# Side-chain replacements in a nanobody against L-rhamnose mutarotase

The target is L-rhamnose mutarotase from Bacteroidota.

Target sequence: MKRILQFTIICLTAVISNACQRETVQFDEYVFAIQLVNDPIKIQEYIAHHKTVWPEVEAGFRKAGYTSIRLYRFENYVTMVIKVPRGTDIRKIATNEALNTEKIKAWNKLMATYQQGLPGAGTWVAMDKLYEFQNPK

Starting nanobody, numbered sequentially like the target: QVQLVESGGGLVQPGGSLRLSCAASRSVSSFLWVGWYRQAPGKERESVASHVPDRDPEYADSVKGRFTISRDNAKNTVYLQMNSLKPEDTAVYYCTTGNMPAYSESWGQGTQVTVSS

All structures and binding effects here are computed predictions rather than laboratory measurements.

## Pro101Val, Ala102Leu and Tyr103Asn

On a quick pass, these three CDR3 replacements seem to hurt predicted binding. Val101 keeps proline's contacts with target Tyr66, Met80 and Ile82 but loses Phe61 and Ile69. Leu102 finds new packing on target Phe61, Leu99 and Asn108, while Asn103 gives up the tyrosine's broad contact around target Thr95 to Asn100. The losses may outweigh the gain, though no single replacement can be blamed. The starting design remains the incumbent, the best so far.

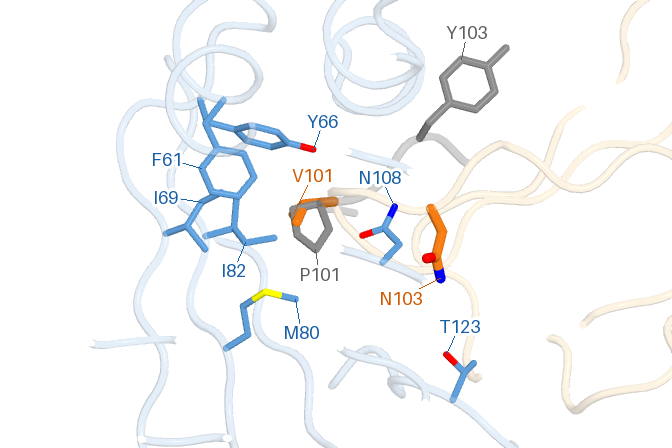
Pro101Val and Tyr103Asn near target Phe61, Tyr66, Ile69, Met80 and Ile82, with old side chains gray, new ones orange and target residues blue. In every panel, a dashed line is a polar contact in that particular model; only those that persist from model to model count as bonds in the text.

## Phe31Tyr

For Phe31Tyr in CDR1, the prediction is that binding roughly holds. The phenylalanine only grazes target Ala126, and the tyrosine makes no consistent contact, so its hydroxyl apparently finds no partner there. Binder Arg26 lets go of target Ala121 at little evident cost. The incumbent stays.

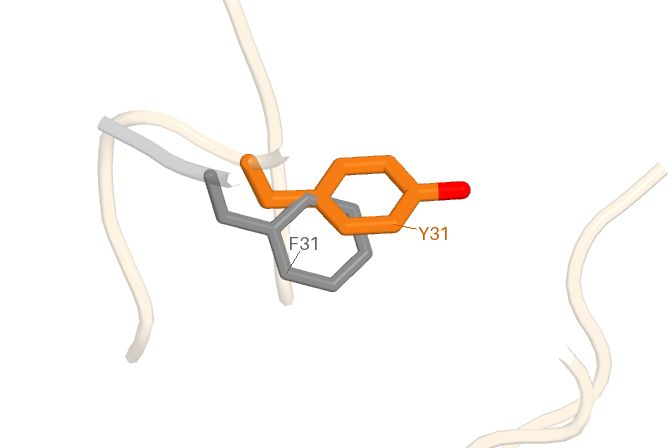
Phe31Tyr, with no target residue close enough to draw.

## Trp33Phe, Tyr103Ser and Glu105His

These replacements leave the nanobody a weaker predicted binder. In CDR1, Phe33 keeps target Arg91 but trades Ile90 for Ala94 and Thr95. In CDR3, little Ser103 reaches only target Leu99, while His105 still rests on Thr95. Binder Arg55 also loses its salt bridge to target Asp28. Shrinking two aromatic side chains is a plausible cause, but their effects are not separated. The mutant is dropped.

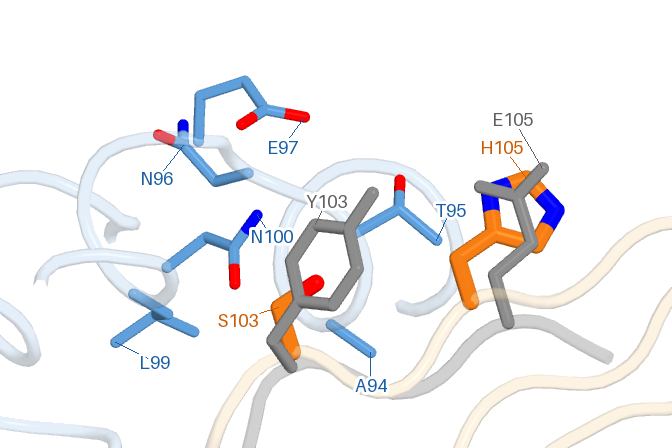
Tyr103Ser and Glu105His beside target Ala94, Thr95, Asn96, Glu97, Leu99 and Asn100.

## Ser29Ile, Ser30Leu and Pro101Trp

My read on this trio is a probable loss in modelled affinity. Neither new CDR1 residue holds a steady contact, and Ser30's backbone hydrogen bond to target Ala126 disappears. Trp101 keeps target Met80 and Ile82 and reaches Phe32 and Trp124, but leaves Phe61, Tyr66 and Ile69. Either loop could be responsible, and the incumbent is unchanged.

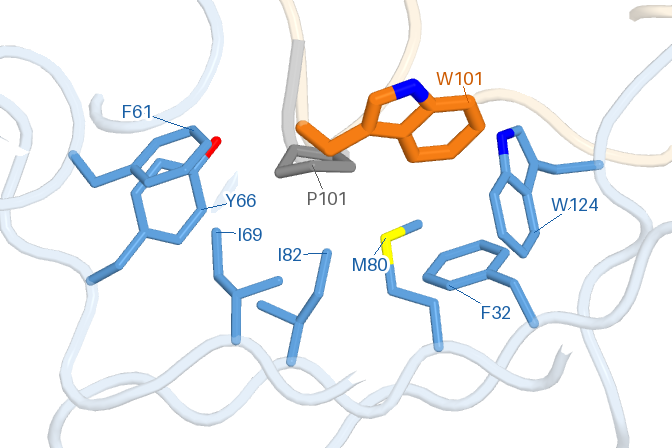
Pro101Trp among target Phe32, Phe61, Tyr66, Ile69, Met80, Ile82 and Trp124.

## Ser27Ala

Predicted binding after Ser27Ala is about the same. Serine and alanine both merely brush target Gly120, suggesting that this CDR1 hydroxyl contributes little. The incumbent keeps its serine.

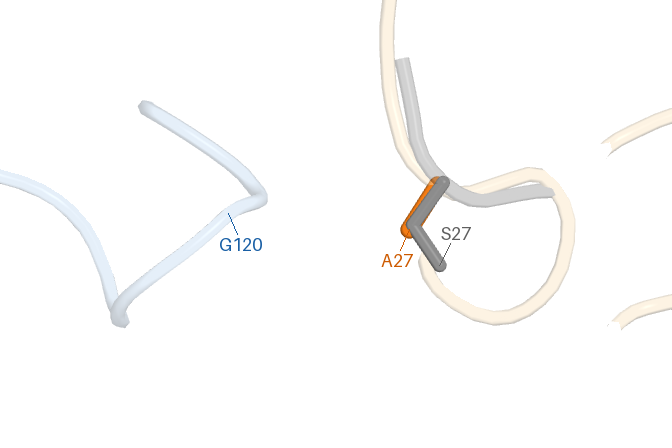
Ser27Ala next to target Gly120.

## Ser30Phe

At a glance, Ser30Phe seems neutral for computed binding. The backbone hydrogen bond to target Ala126 survives, and the ring extends the packing from target Val125 to Gly120 and Ala121. There is evidently room for an aromatic side chain against this loop, but the added contact brings no clear benefit, and the mutant is set aside.

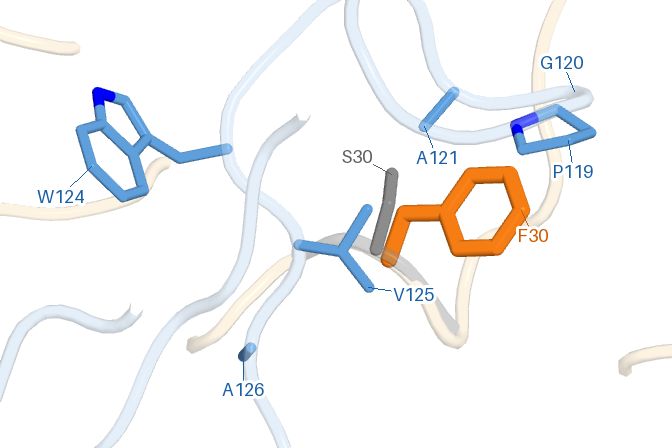
Ser30Phe alongside target Gly120, Ala121, Val125 and Ala126.

## Pro101Gly

With Pro101Gly, predicted binding worsens sharply. Proline sits against a hydrophobic cluster of target Phe61, Tyr66, Ile69, Met80 and Ile82, whereas the mutant cannot be placed reliably on the target. Glycine removes the ring and frees the backbone, so it may cost both packing and the shape of CDR3. Pro101 stays.

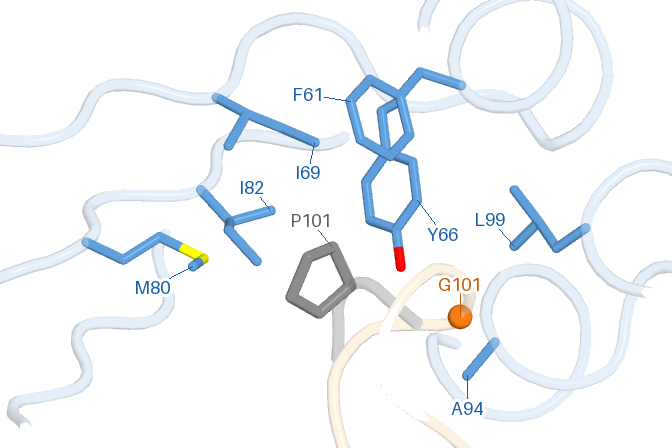
Pro101Gly with target Phe61, Tyr66, Ile69, Met80 and Ile82.

## Glu105Gly

Glu105Gly is expected to leave the nanobody a far weaker binder. The glutamate packs only against target Thr95, yet the mutant has no trustworthy bound arrangement. That modest contact does not explain so large a drop, though glycine might loosen CDR3. The incumbent keeps Glu105.

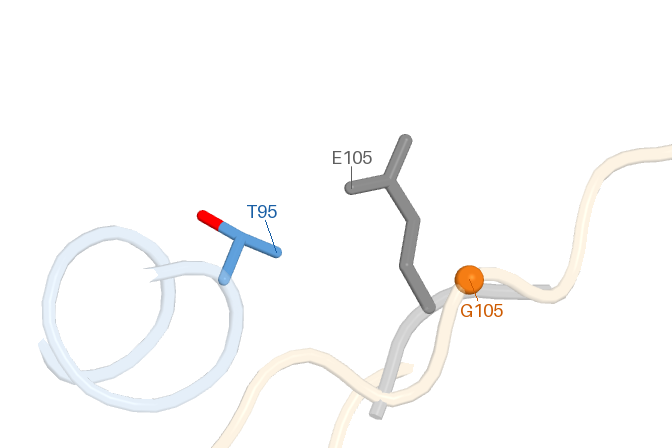
Glu105Gly near target Thr95, with the mutant laid onto the incumbent's pose.

## Ser50Val

I read Ser50Val as a probable gain in predicted affinity. This CDR2 serine hardly reaches target Arg91, while valine packs against it. Arginine has a hydrocarbon stem beneath its charged tip, which may suit a small nonpolar neighbour. Although binder Pro101 loses touch with target Ile69, this mutant becomes the incumbent.

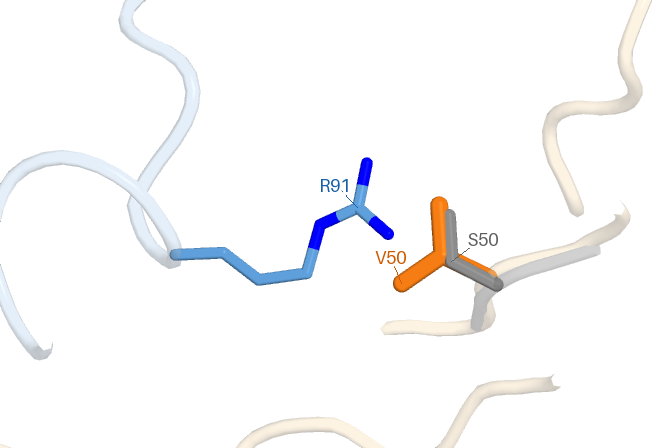
Ser50Val beside target Arg91.

## Trp33Ala

Computed binding after Trp33Ala is far weaker than the new incumbent's. The tryptophan lies against Ile90 and Arg91 on a target helix, and with alanine no convincing complex emerges. A methyl group presumably cannot replace the broad surface of the indole ring. Trp33 is retained.

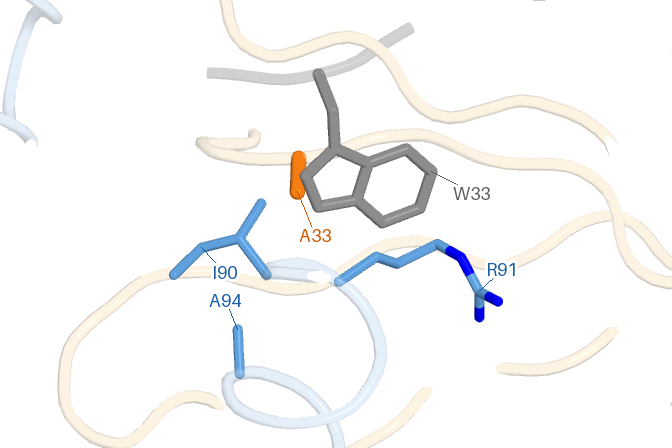
Trp33Ala facing target Ile90, Arg91 and Ala94.

## Pro53Lys

A quick look at Pro53Lys suggests that it helps predicted binding. The CDR2 proline only skims target Asp128. Lysine forms a salt bridge with that aspartate, hydrogen-bonds to the backbone of target Ala126 and packs against both, so its reach and positive charge probably explain the gain. Elsewhere, binder Asn99 picks up target Phe32 and binder Pro101 regains Ile69, while binder Arg55 leaves target Tyr30. Lys53 joins Val50 in the incumbent.

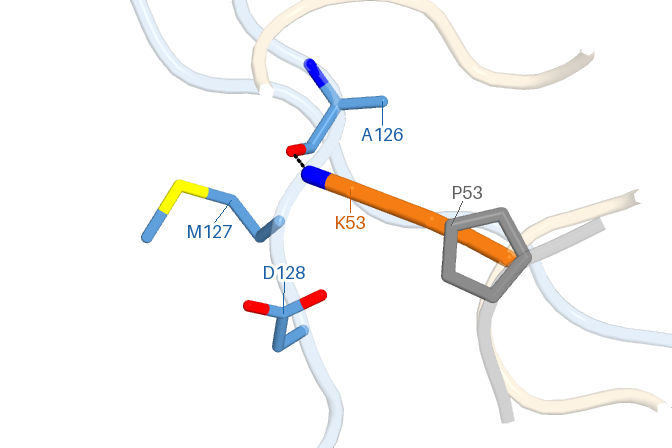
Pro53Lys with target Ala126, Met127 and Asp128.

## Ser30Phe, Met100Ile and Ser104Gly

When these replacements come together, modelled binding improves. Phe30 adds target Gly120 to the serine's current contacts with Ala121, Val125 and Ala126. In CDR3, Ile100 meets the same target residues as methionine did: Tyr30, Phe32, Tyr66, Ile82 and Ile90. Gly104 preserves the backbone hydrogen bond to target Ala94, and neighbouring Tyr103 gains packing on target Glu97, although hydrogen bonds to target Gly120 and Tyr66 are lost elsewhere.

The stiffer, branched isoleucine may fit its hydrophobic patch better, or glycine may let the loop settle. Ser30Phe alone is neutral in the starting design, which hints at the CDR3 pair without isolating a cause. All three carry forward into the incumbent.

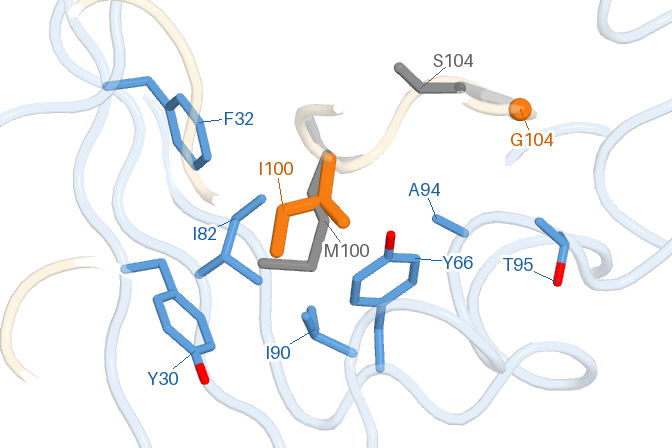
Met100Ile and Ser104Gly among target Tyr30, Phe32, Tyr66, Ile82, Ile90 and Ala94.

## Pro101Arg

My take on Pro101Arg is a likely loss in computed affinity. Of proline's partners on the target, arginine keeps only Phe61, abandoning Tyr66, Ile69, Met80 and Ile82. A long, charged side chain seems poorly matched to this largely nonpolar site, and the incumbent stands.

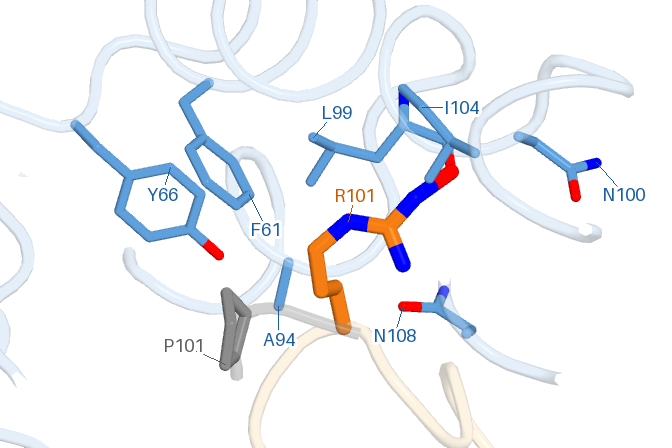
Pro101Arg near target Phe61, Tyr66, Ala94, Leu99 and Asn108.

## Phe30Tyr

Binding after Phe30Tyr is predicted to be about the same. Both rings cover target Gly120, Ala121 and Val125, and the backbone bond to Ala126 persists. The hydroxyl adds no new interaction, and the incumbent keeps Phe30.

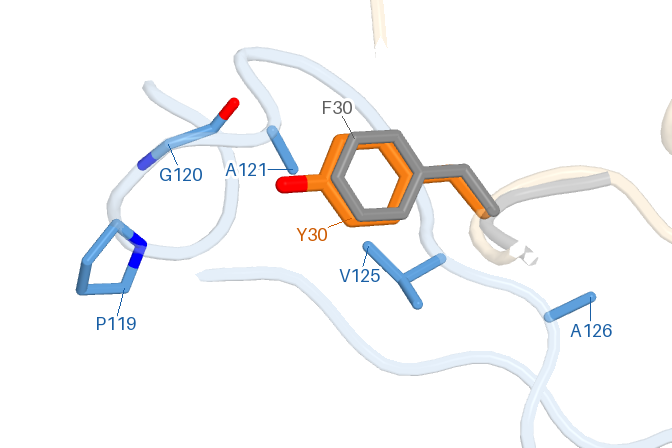
Phe30Tyr alongside target Pro119, Gly120, Ala121, Val125 and Ala126.

## Asp54Asn

On a quick pass, Asp54Asn seems neutral for predicted binding. It removes a negative charge close to target Asp128, keeps the hydrogen bond to the backbone of target Lys129 and adds one to that of Met127. These changes look favorable, so the contacts do not explain the flat result. Asp54 stays.

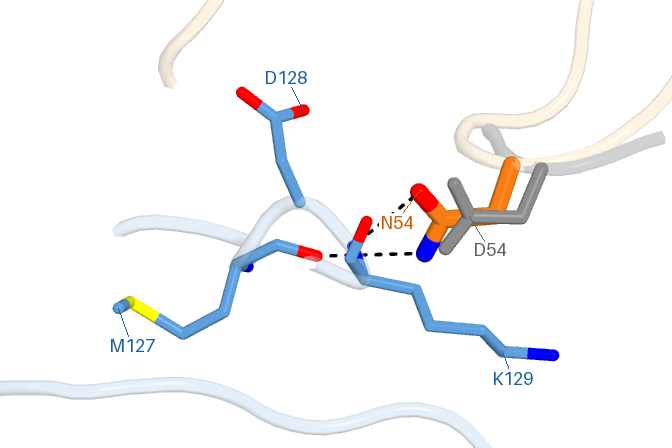
Asp54Asn beside target Met127, Asp128 and Lys129.

## The final design: Ser30Phe, Ser50Val, Pro53Lys, Met100Ile and Ser104Gly

The best design overall carries these five replacements. It is predicted to bind far better than the starting nanobody, and its interface is modelled with confidence.

Final sequence: QVQLVESGGGLVQPGGSLRLSCAASRSVSFFLWVGWYRQAPGKERESVAVHVKDRDPEYADSVKGRFTISRDNAKNTVYLQMNSLKPEDTAVYYCTTGNIPAYGESWGQGTQVTVSS

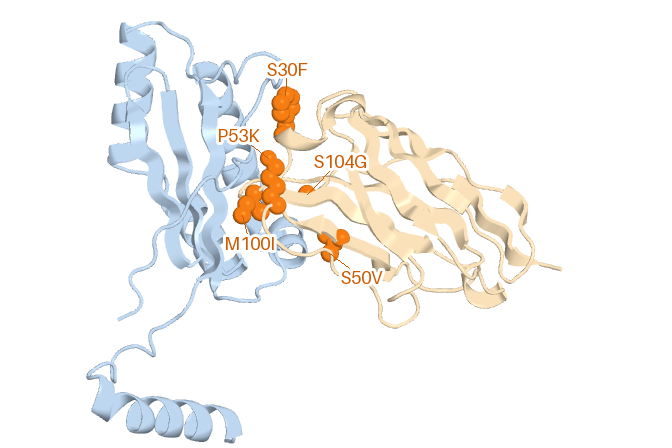
The whole final complex, with the target pale blue, the binder pale orange and side chains that differ from the start as orange spheres.

## What this target wants from a binder

The predictions favor compact, nonpolar residues at binder positions 100 and 101, against the target's hydrophobic patch around Phe32, Tyr66 and Ile82. Isoleucine or methionine fits at 100. At 101, proline beats glycine and arginine, and the combinations containing valine or tryptophan also fall short.

Around target Ile90 and Arg91, they favor a large aromatic at binder position 33 and a small hydrophobic residue at 50, with framework Tyr37 and Ser47 hydrogen-bonding to the arginine. Binder Lys53 supplies a positive partner for target Asp128. Binder Tyr103 looks worth keeping, although it is only ever replaced alongside other residues. Positions 30 and 104 hydrogen-bond through their backbones, with serine or an aromatic tolerated at 30, and serine or glycine at 104.

The clearest things to avoid are glycine at binder positions 101 or 105 and alanine at 33. Conservative replacements at 27, 31 and 54 make little predicted difference, and extra contacts alone do not guarantee a better design.